# Substitutions at the interface of a nanobody and a Vibrio DUF7684 protein

The target, a DUF7684 domain-containing protein from Vibrio, is represented by this sequence: MEYLHLKKDASHIPALQVGKFRCIIVAEEAVAESWQSKLSSWLVEGGCLYALAWGVNASSWDTSIDIANITYVGDSDLNDANLVVTTWHDDEPLSEVFWFAKHLALHPYYELRDTVVVHISSGEPRKQEFVELLKNA

The starting binder is a nanobody (VHH): EVQLVESGGGLVKPGGSLRLSCAASGFALSDGVNFWFRQAPGKEREFVSAITKQGDTYYADSVKGRFTISRDNAKNSLYLQMNSLRAEDTAVYYCVTKLQNLFFVPVYWGQGTLVTVSS

Co-folded model of the target and the binder:
């Protein structure tokens, strides 16, 4: 599991050293639309093929990633191999989102072995908690 | 048969207005997120506007305040009202829908309608 703790207006997003991956977005705060678009583009261009958004304005993350996916394919047609699957979760416990990510977040063309947790919060990092959530899923 | 058919494109002067329509068949627009994208010759595809299943709307910064997306669920149609048109709005406009499904996420595209903004 890779873990990124980002403040809602972070100017720098660290590089990931993974191939194709699934992403769990844990949004504890609302973010500016322009920053959301920047992060969504970064995820898609970085190899995200399954995104699960939980928390504040979770459905807007779903939409932002869809926009990035459709935009990023450029002159290529969008197809099953380059399609990002998106889900959003705003009325269920975070533990169920991690369980869904581990067992049900499948891609039709790729085995997604890497999981990236993007934690958007002004508070303290929660890496150990999320490691345990994924382990116990 | 799934189809998205755009109409309403044409030649318009700068400062003018145009209304694009997209008629959907074979599925309900309200079952997904509906988009307008555009592509000018020799340029990358560009997001214009979106409307979600819940009716929330999104706009690119370049069109905010000038364009309005709407959906008529009874007519199964998507619209883009374009006001204060500029030369840089010249493009082929595409209606796009992404349906939400647990295991398959189909994305449907229209064939596009040309908008030319010129003196």
């Amino acid at each position: 599991m890779e873990y990124l703790h980002l403040k809602k207006d972070a100017s720098h997003i660290p590089a990931l050293q993974v191939g194709k991956f699934r992403c769990i977005i844990v949004a504890e705060e609302a973010v500016a639309e322009s920053w959301q678009s920047k992060l969504s583009s970064w995820l898609v261009e970085g190899g995200c093929l399954y995104a699960l958004a939980w928390g504040v304005n979770a459905s807007s993350w779903d939409t932002s990633i869809d926009i990035a996916n459709i935009t990023y394919v450029g002159d290529s047609d969008l197809n099953d191999a380059n399609l990002v699957v998106t889900t959003w979760h705003d009325d269920e416990p975070l533990s169920e989102v991690f369980w869904f990510a581990k067992h049900l977040a499948l891609h039709p063309y790729y085995e997604l072995r890497d999981t990236v947790v993007v934690h958007i919060s002004s508070g303290e990092p929660r890496k150990q908690e999320f490691v345990e959530l994924l382990k116990n899923a | 048969e799934v189809q998205l058919v755009e109409s309403g494109g044409g030649l318009v002067k700068p400062g003018g207005s145009l209304r694009l329509s997209c008629a959907a068949s074979g599925f309900a627009l309200s079952d997904g997120v509906n988009f307008w994208f555009r592509q000018a010759p020799g340029k990358e595809r560009e997001f214009v506007s979106a409307i979600t299943k819940q009716g929330d709307t999104y706009y690119a910064d370049s069109v905010k305040g000038r364009f309005t997306i709407s959906r008529d669920n009874a007519k199964n149609s998507l619209y883009l009202q374009m006001n204060s048109l500029r030369a840089e709005d010249t493009a082929v406009y595409y209606c796009v829908t992404k349906l939400q499904n647990l295991f398959f996420v189909p994305v449907y595209w229209g064939q596009g309608t040309l908008v030319t903004v010129s003196s």

The site combines a target helix, bearing acidic D62 and D66 alongside T63, I67 and I70, with a loop and strand running from L83 to W88. Numbering is sequential along each chain and follows no antibody scheme. All structures and binding effects described here are computed predictions, not experimental findings. Each mutant is built on and compared with the reference, the best design up to that point.

## CDR3 and CDR2 across the site

V105I alters a CDR3 valine that rests against target L83 and V85. The mutant should, by prediction, bind more tightly than the starting design, and it becomes the reference. Isoleucine keeps both partners, while binder Q100 gains contact with target V85 and binder L102 leaves target F100. The extra carbon may fill this hydrophobic patch better and shift the loop.

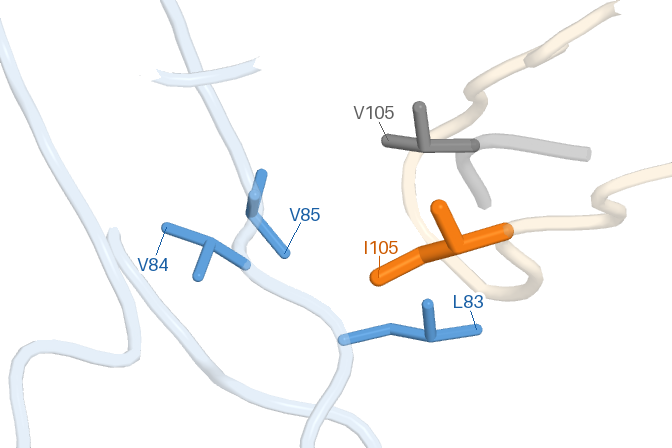
V105I beside target L83, V84 and V85, with the old side chain in gray, the new in orange and target residues in blue. The close-ups each come from a single predicted structure, whose polar contacts are dashed; the text counts only contacts that most of the models share.

Y58H replaces a CDR2 tyrosine that lies against target T63. With histidine, the modelled association deteriorates sharply, and the substitution is dropped. The binder can no longer be placed reliably, perhaps because the smaller, more polar ring covers the helix poorly.

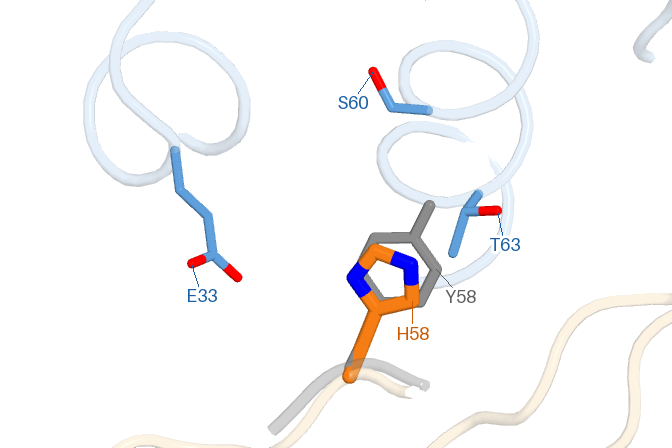
Y58H with target E33, S60 and T63.

Q54E puts a negative charge on a CDR2 residue that only grazes target W88. Predicted recognition is essentially intact, and the reference stays as it is. Glutamate touches W88 just as lightly, which probably explains the tolerance, and a lost contact between binder T52 and target T63 has no evident cost.

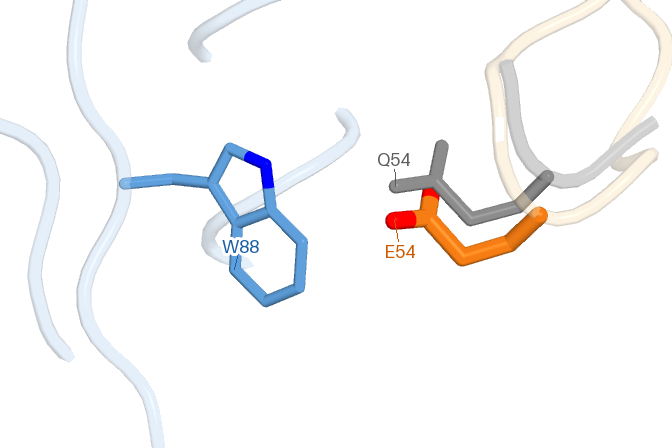
Q54E near target W88.

## The hydrophobic surface and the CDR3 loop

F35V shrinks a CDR1 phenylalanine that covers I67 and I70 on the target helix. This mutant is expected to bind far less tightly than the reference. No dependable complex emerges. Valine is still hydrophobic, so the likely deficit is the reach and breadth of the ring.

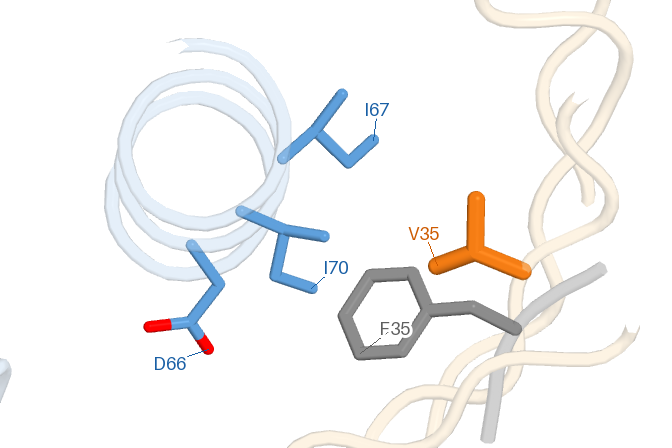
F35V with target D66, I67 and I70.

V107W enlarges a CDR3 valine in contact with target L83. With tryptophan, the computed association worsens greatly, so valine stays. The binding geometry becomes uncertain, plausibly because the indole is too bulky for the space beside the target's helix and loop.

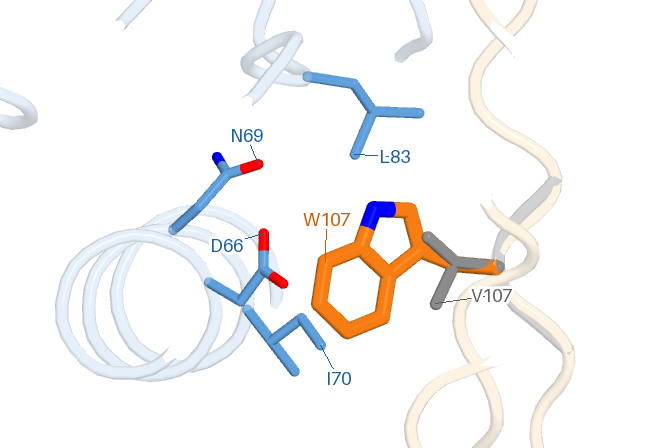
V107W overlaid on the reference pose, with target D66, N69, I70 and L83.

L102I moves the branch point of a CDR3 side chain that has no persistent target contact in the reference. Recognition is predicted to be about the same, and leucine is retained. Isoleucine also finds no steady partner, so the difference in shape probably goes unfelt.

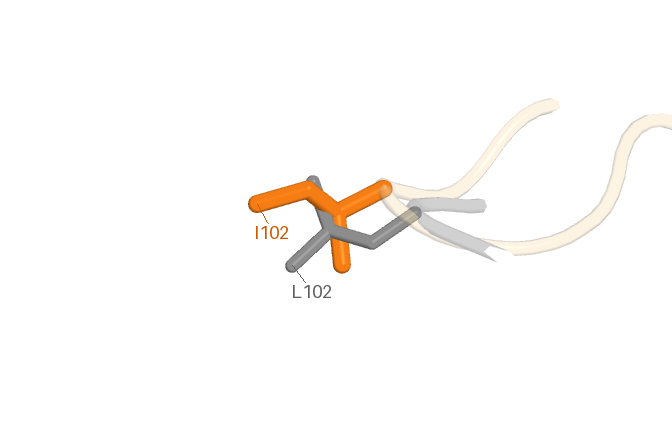
L102I, with no target residue close enough to be drawn.

## Polar contacts between the helix and the strand

K98V removes a CDR3 lysine that lies along target D66, forms a salt bridge with it and donates a hydrogen bond to the backbone of target V84. The mutant should bind much more weakly than the reference, according to the prediction. It has no well-defined placement, presumably because valine can supply neither polar interaction.

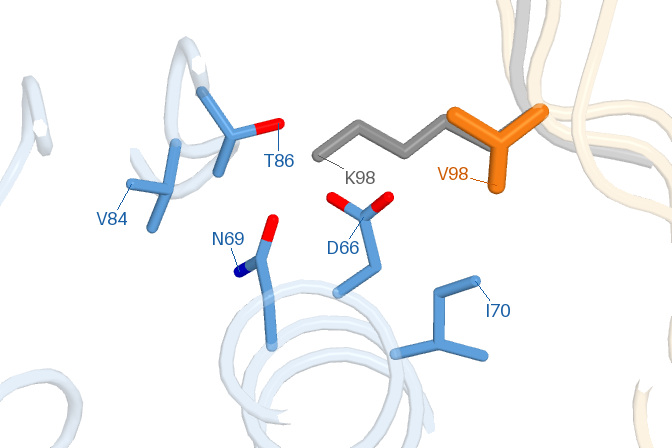
K98V superimposed on the reference pose, with target D66, N69, I70, V84 and T86.

K98I puts a somewhat larger hydrophobic residue in place of the same link to target D66 and V84. With isoleucine, the modelled association also deteriorates severely. The pose is again unresolved, suggesting that added nonpolar surface cannot replace the charged amino group.

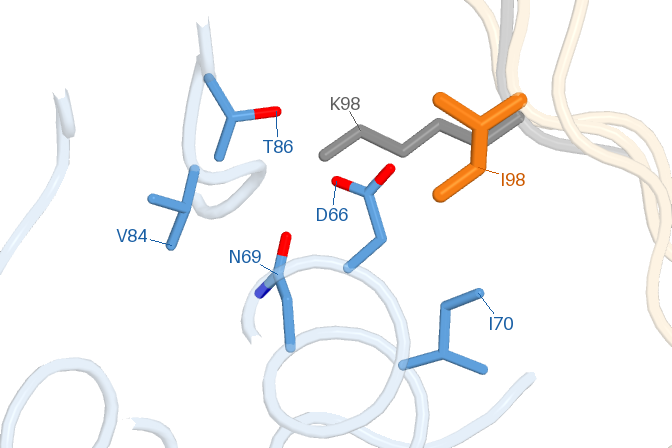
K98I with target D66, N69, I70, V84 and T86.

Q100R changes a CDR3 glutamine that touches target V85 and T86 and hydrogen-bonds to both the backbone and the side chain of T86. Predicted recognition is poorer, and glutamine is kept. Arginine's contacts cannot be assigned with confidence, but its greater length and lack of a side-chain acceptor may suit the strand less well than an amide does.

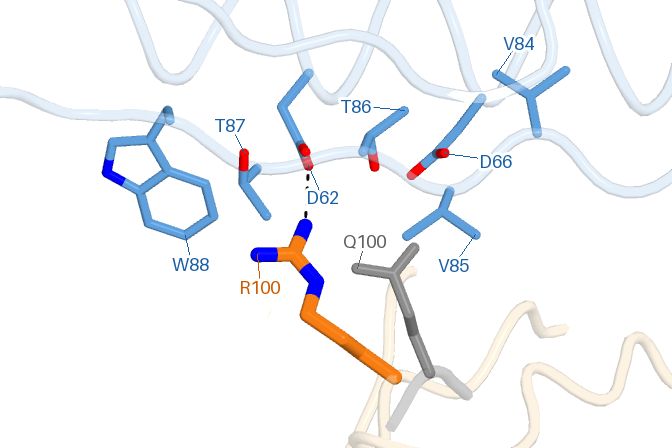
Q100R with target D62, D66 and V84 through W88.

K98Y introduces an aromatic ring where the binder's lysine bridges target D66 and V84. This mutant is predicted to bind far less tightly than the reference, and it yields no trustworthy pose. Tyrosine can donate a hydrogen bond, but it is neutral and rigid, and probably cannot serve both partners.

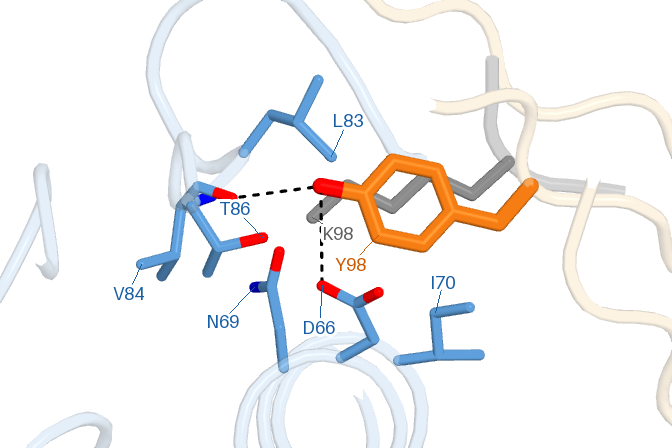
K98Y among target D66, N69, I70, L83, V84 and T86.

## Around target I70 and the neighbouring strand

F35Q exchanges the binder's ring over target I67 and I70 for a flexible amide. With glutamine, the computed association falls off steeply. The arrangement of the two proteins is left in doubt. Taken with F35V, this suggests that the isoleucines need a partner that is both large and nonpolar.

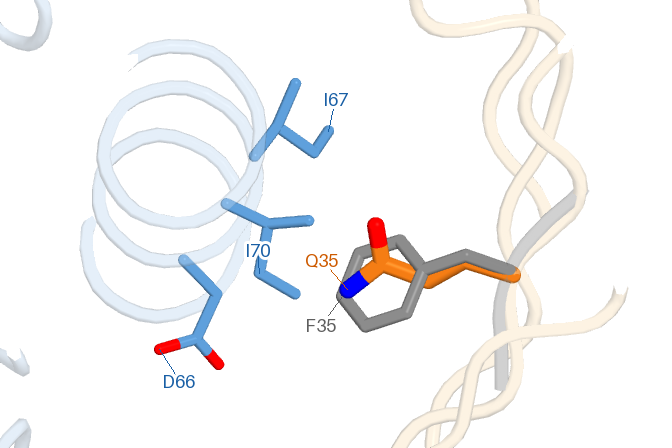
F35Q laid onto the reference pose, with target D66, I67 and I70.

V96I extends a valine at the base of CDR3 that just brushes target I70. Modelled recognition is about unchanged, and the substitution is not carried forward. Isoleucine meets I70 more fully, and binder R45 gains a hydrogen bond to that residue's backbone. The contacts do not explain why no benefit follows.

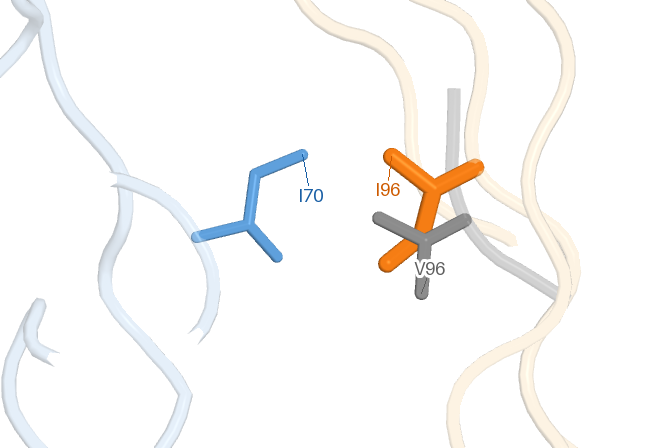
V96I beside target I70.

Q100L replaces the binder glutamine that contacts target V85 and hydrogen-bonds to T86 with a nonpolar residue of similar size. The mutant is expected to bind less tightly than the reference. Its pose is unreliable, but since arginine also falls short, the amide's particular hydrogen bonding is probably what matters.

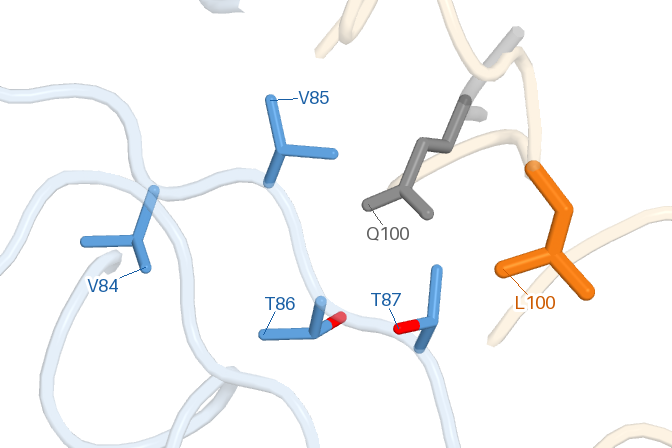
Q100L with target V84, V85, T86 and T87.

F35E places a carboxylate where the binder's phenylalanine meets target I67 and I70. With glutamate, the predicted association is much weaker, and no convincing complex forms. Loss of the ring is the likely cause, as with valine and glutamine, and repulsion from nearby target D66 may add to it.

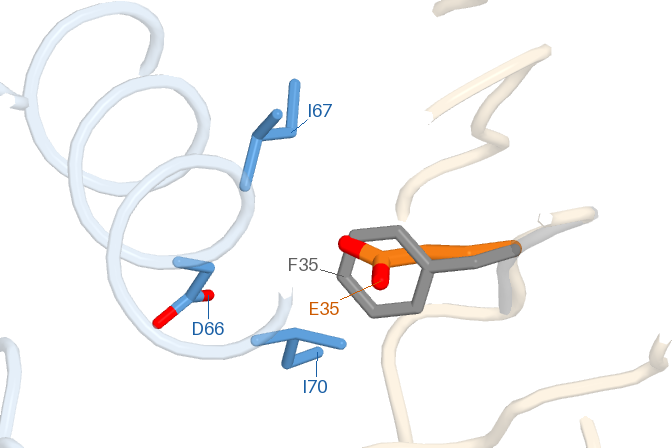
F35E overlaid on the reference pose, with target D66, I67 and I70.

## The acidic patch and the target loop

K98N substitutes a short, neutral amide for the binder lysine that engages target D66 and V84. Computed recognition is far poorer, with no settled binding mode, and lysine remains. Aliphatic, aromatic and polar replacements all fare badly, which points to a need for lysine's charge and reach.

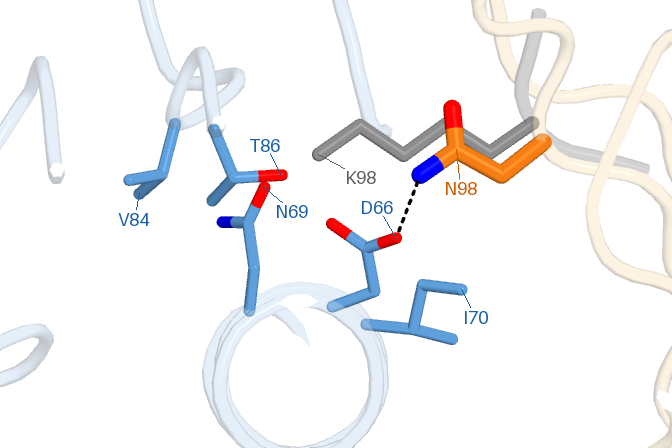
K98N with target D66, N69, I70, V84 and T86.

V33K puts a lysine in CDR1, where valine scarcely reaches target D66. The mutant is predicted to bind far more tightly, making V105I+V33K the reference. The lysine forms salt bridges with target D62 and D66 and rests against T63. Pairing with both acids probably outweighs the packing lost between binder T52 and target T63, and between binder Q100 and target T86.

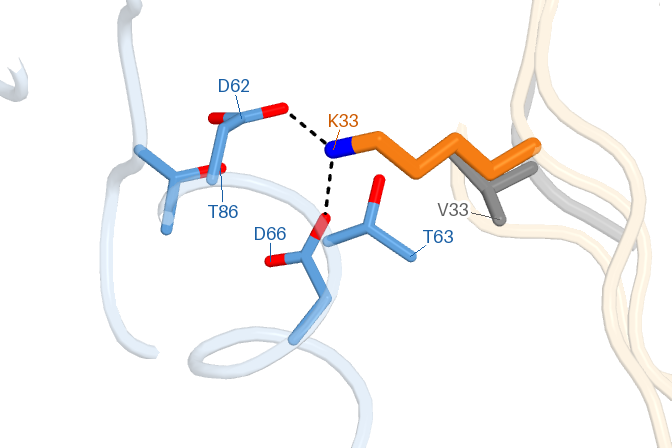
V33K with target D62, T63, D66 and T86.

P106A replaces a CDR3 proline that makes no lasting contact with the target. With alanine, the modelled association improves greatly over the new reference, and the substitution is kept. Alanine itself only skims target D80 and L83. Elsewhere, binder I105 gains contact with target V84, binder V107 reaches target I70, and binder K33 hydrogen-bonds to target T63, while binder R45 loses a hydrogen bond to the backbone of target G74. The benefit is probably indirect, with the loop settling more closely once freed from proline's backbone constraint.

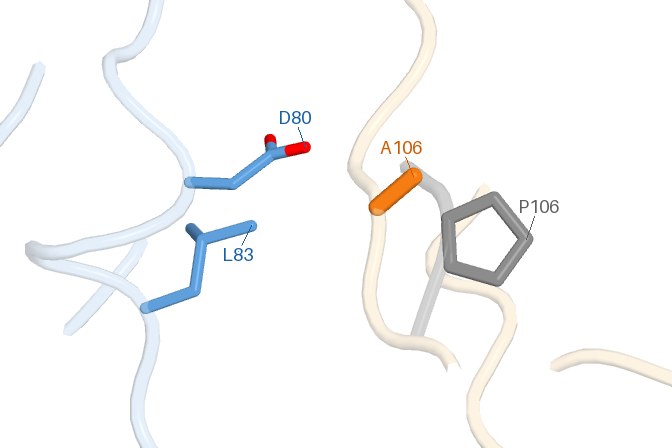
P106A near target D80 and L83.

## The interface as a whole

The best design, V33K+V105I+P106A, has a confidently modelled interface and is predicted to bind far better than the starting nanobody.

Its sequence is: EVQLVESGGGLVKPGGSLRLSCAASGFALSDGKNFWFRQAPGKEREFVSAITKQGDTYYADSVKGRFTISRDNAKNSLYLQMNSLRAEDTAVYYCVTKLQNLFFIAVYWGQGTLVTVSS

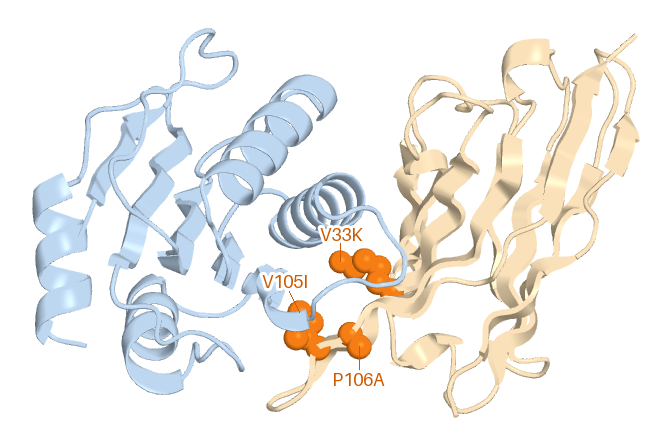
The final complex, with the target in pale blue, the binder in pale orange and the side chains from V33K, V105I and P106A as orange spheres.

The predictions favor a binder that meets both the acidic and the hydrophobic parts of the target helix. Lysine at binder position 33 pairs with target D62 and D66, and lysine at 98 links D66 to target V84 and T86. Phenylalanine at 35 covers target I67 and I70, supported by framework F37, F47 and W109, while tyrosine at 58 lies over target S60 and T63.

Along the target's loop and strand, they favor a hydrogen-bonding glutamine at binder position 100, isoleucine at 105, alanine over proline at 106 and a compact valine at 107. The conservative changes at 54, 96 and 102 make little predicted difference. The substitutions to avoid, on this computed evidence, are those that neutralize 98, remove the ring at 35, replace the amide at 100, put histidine at 58 or crowd 107 with tryptophan.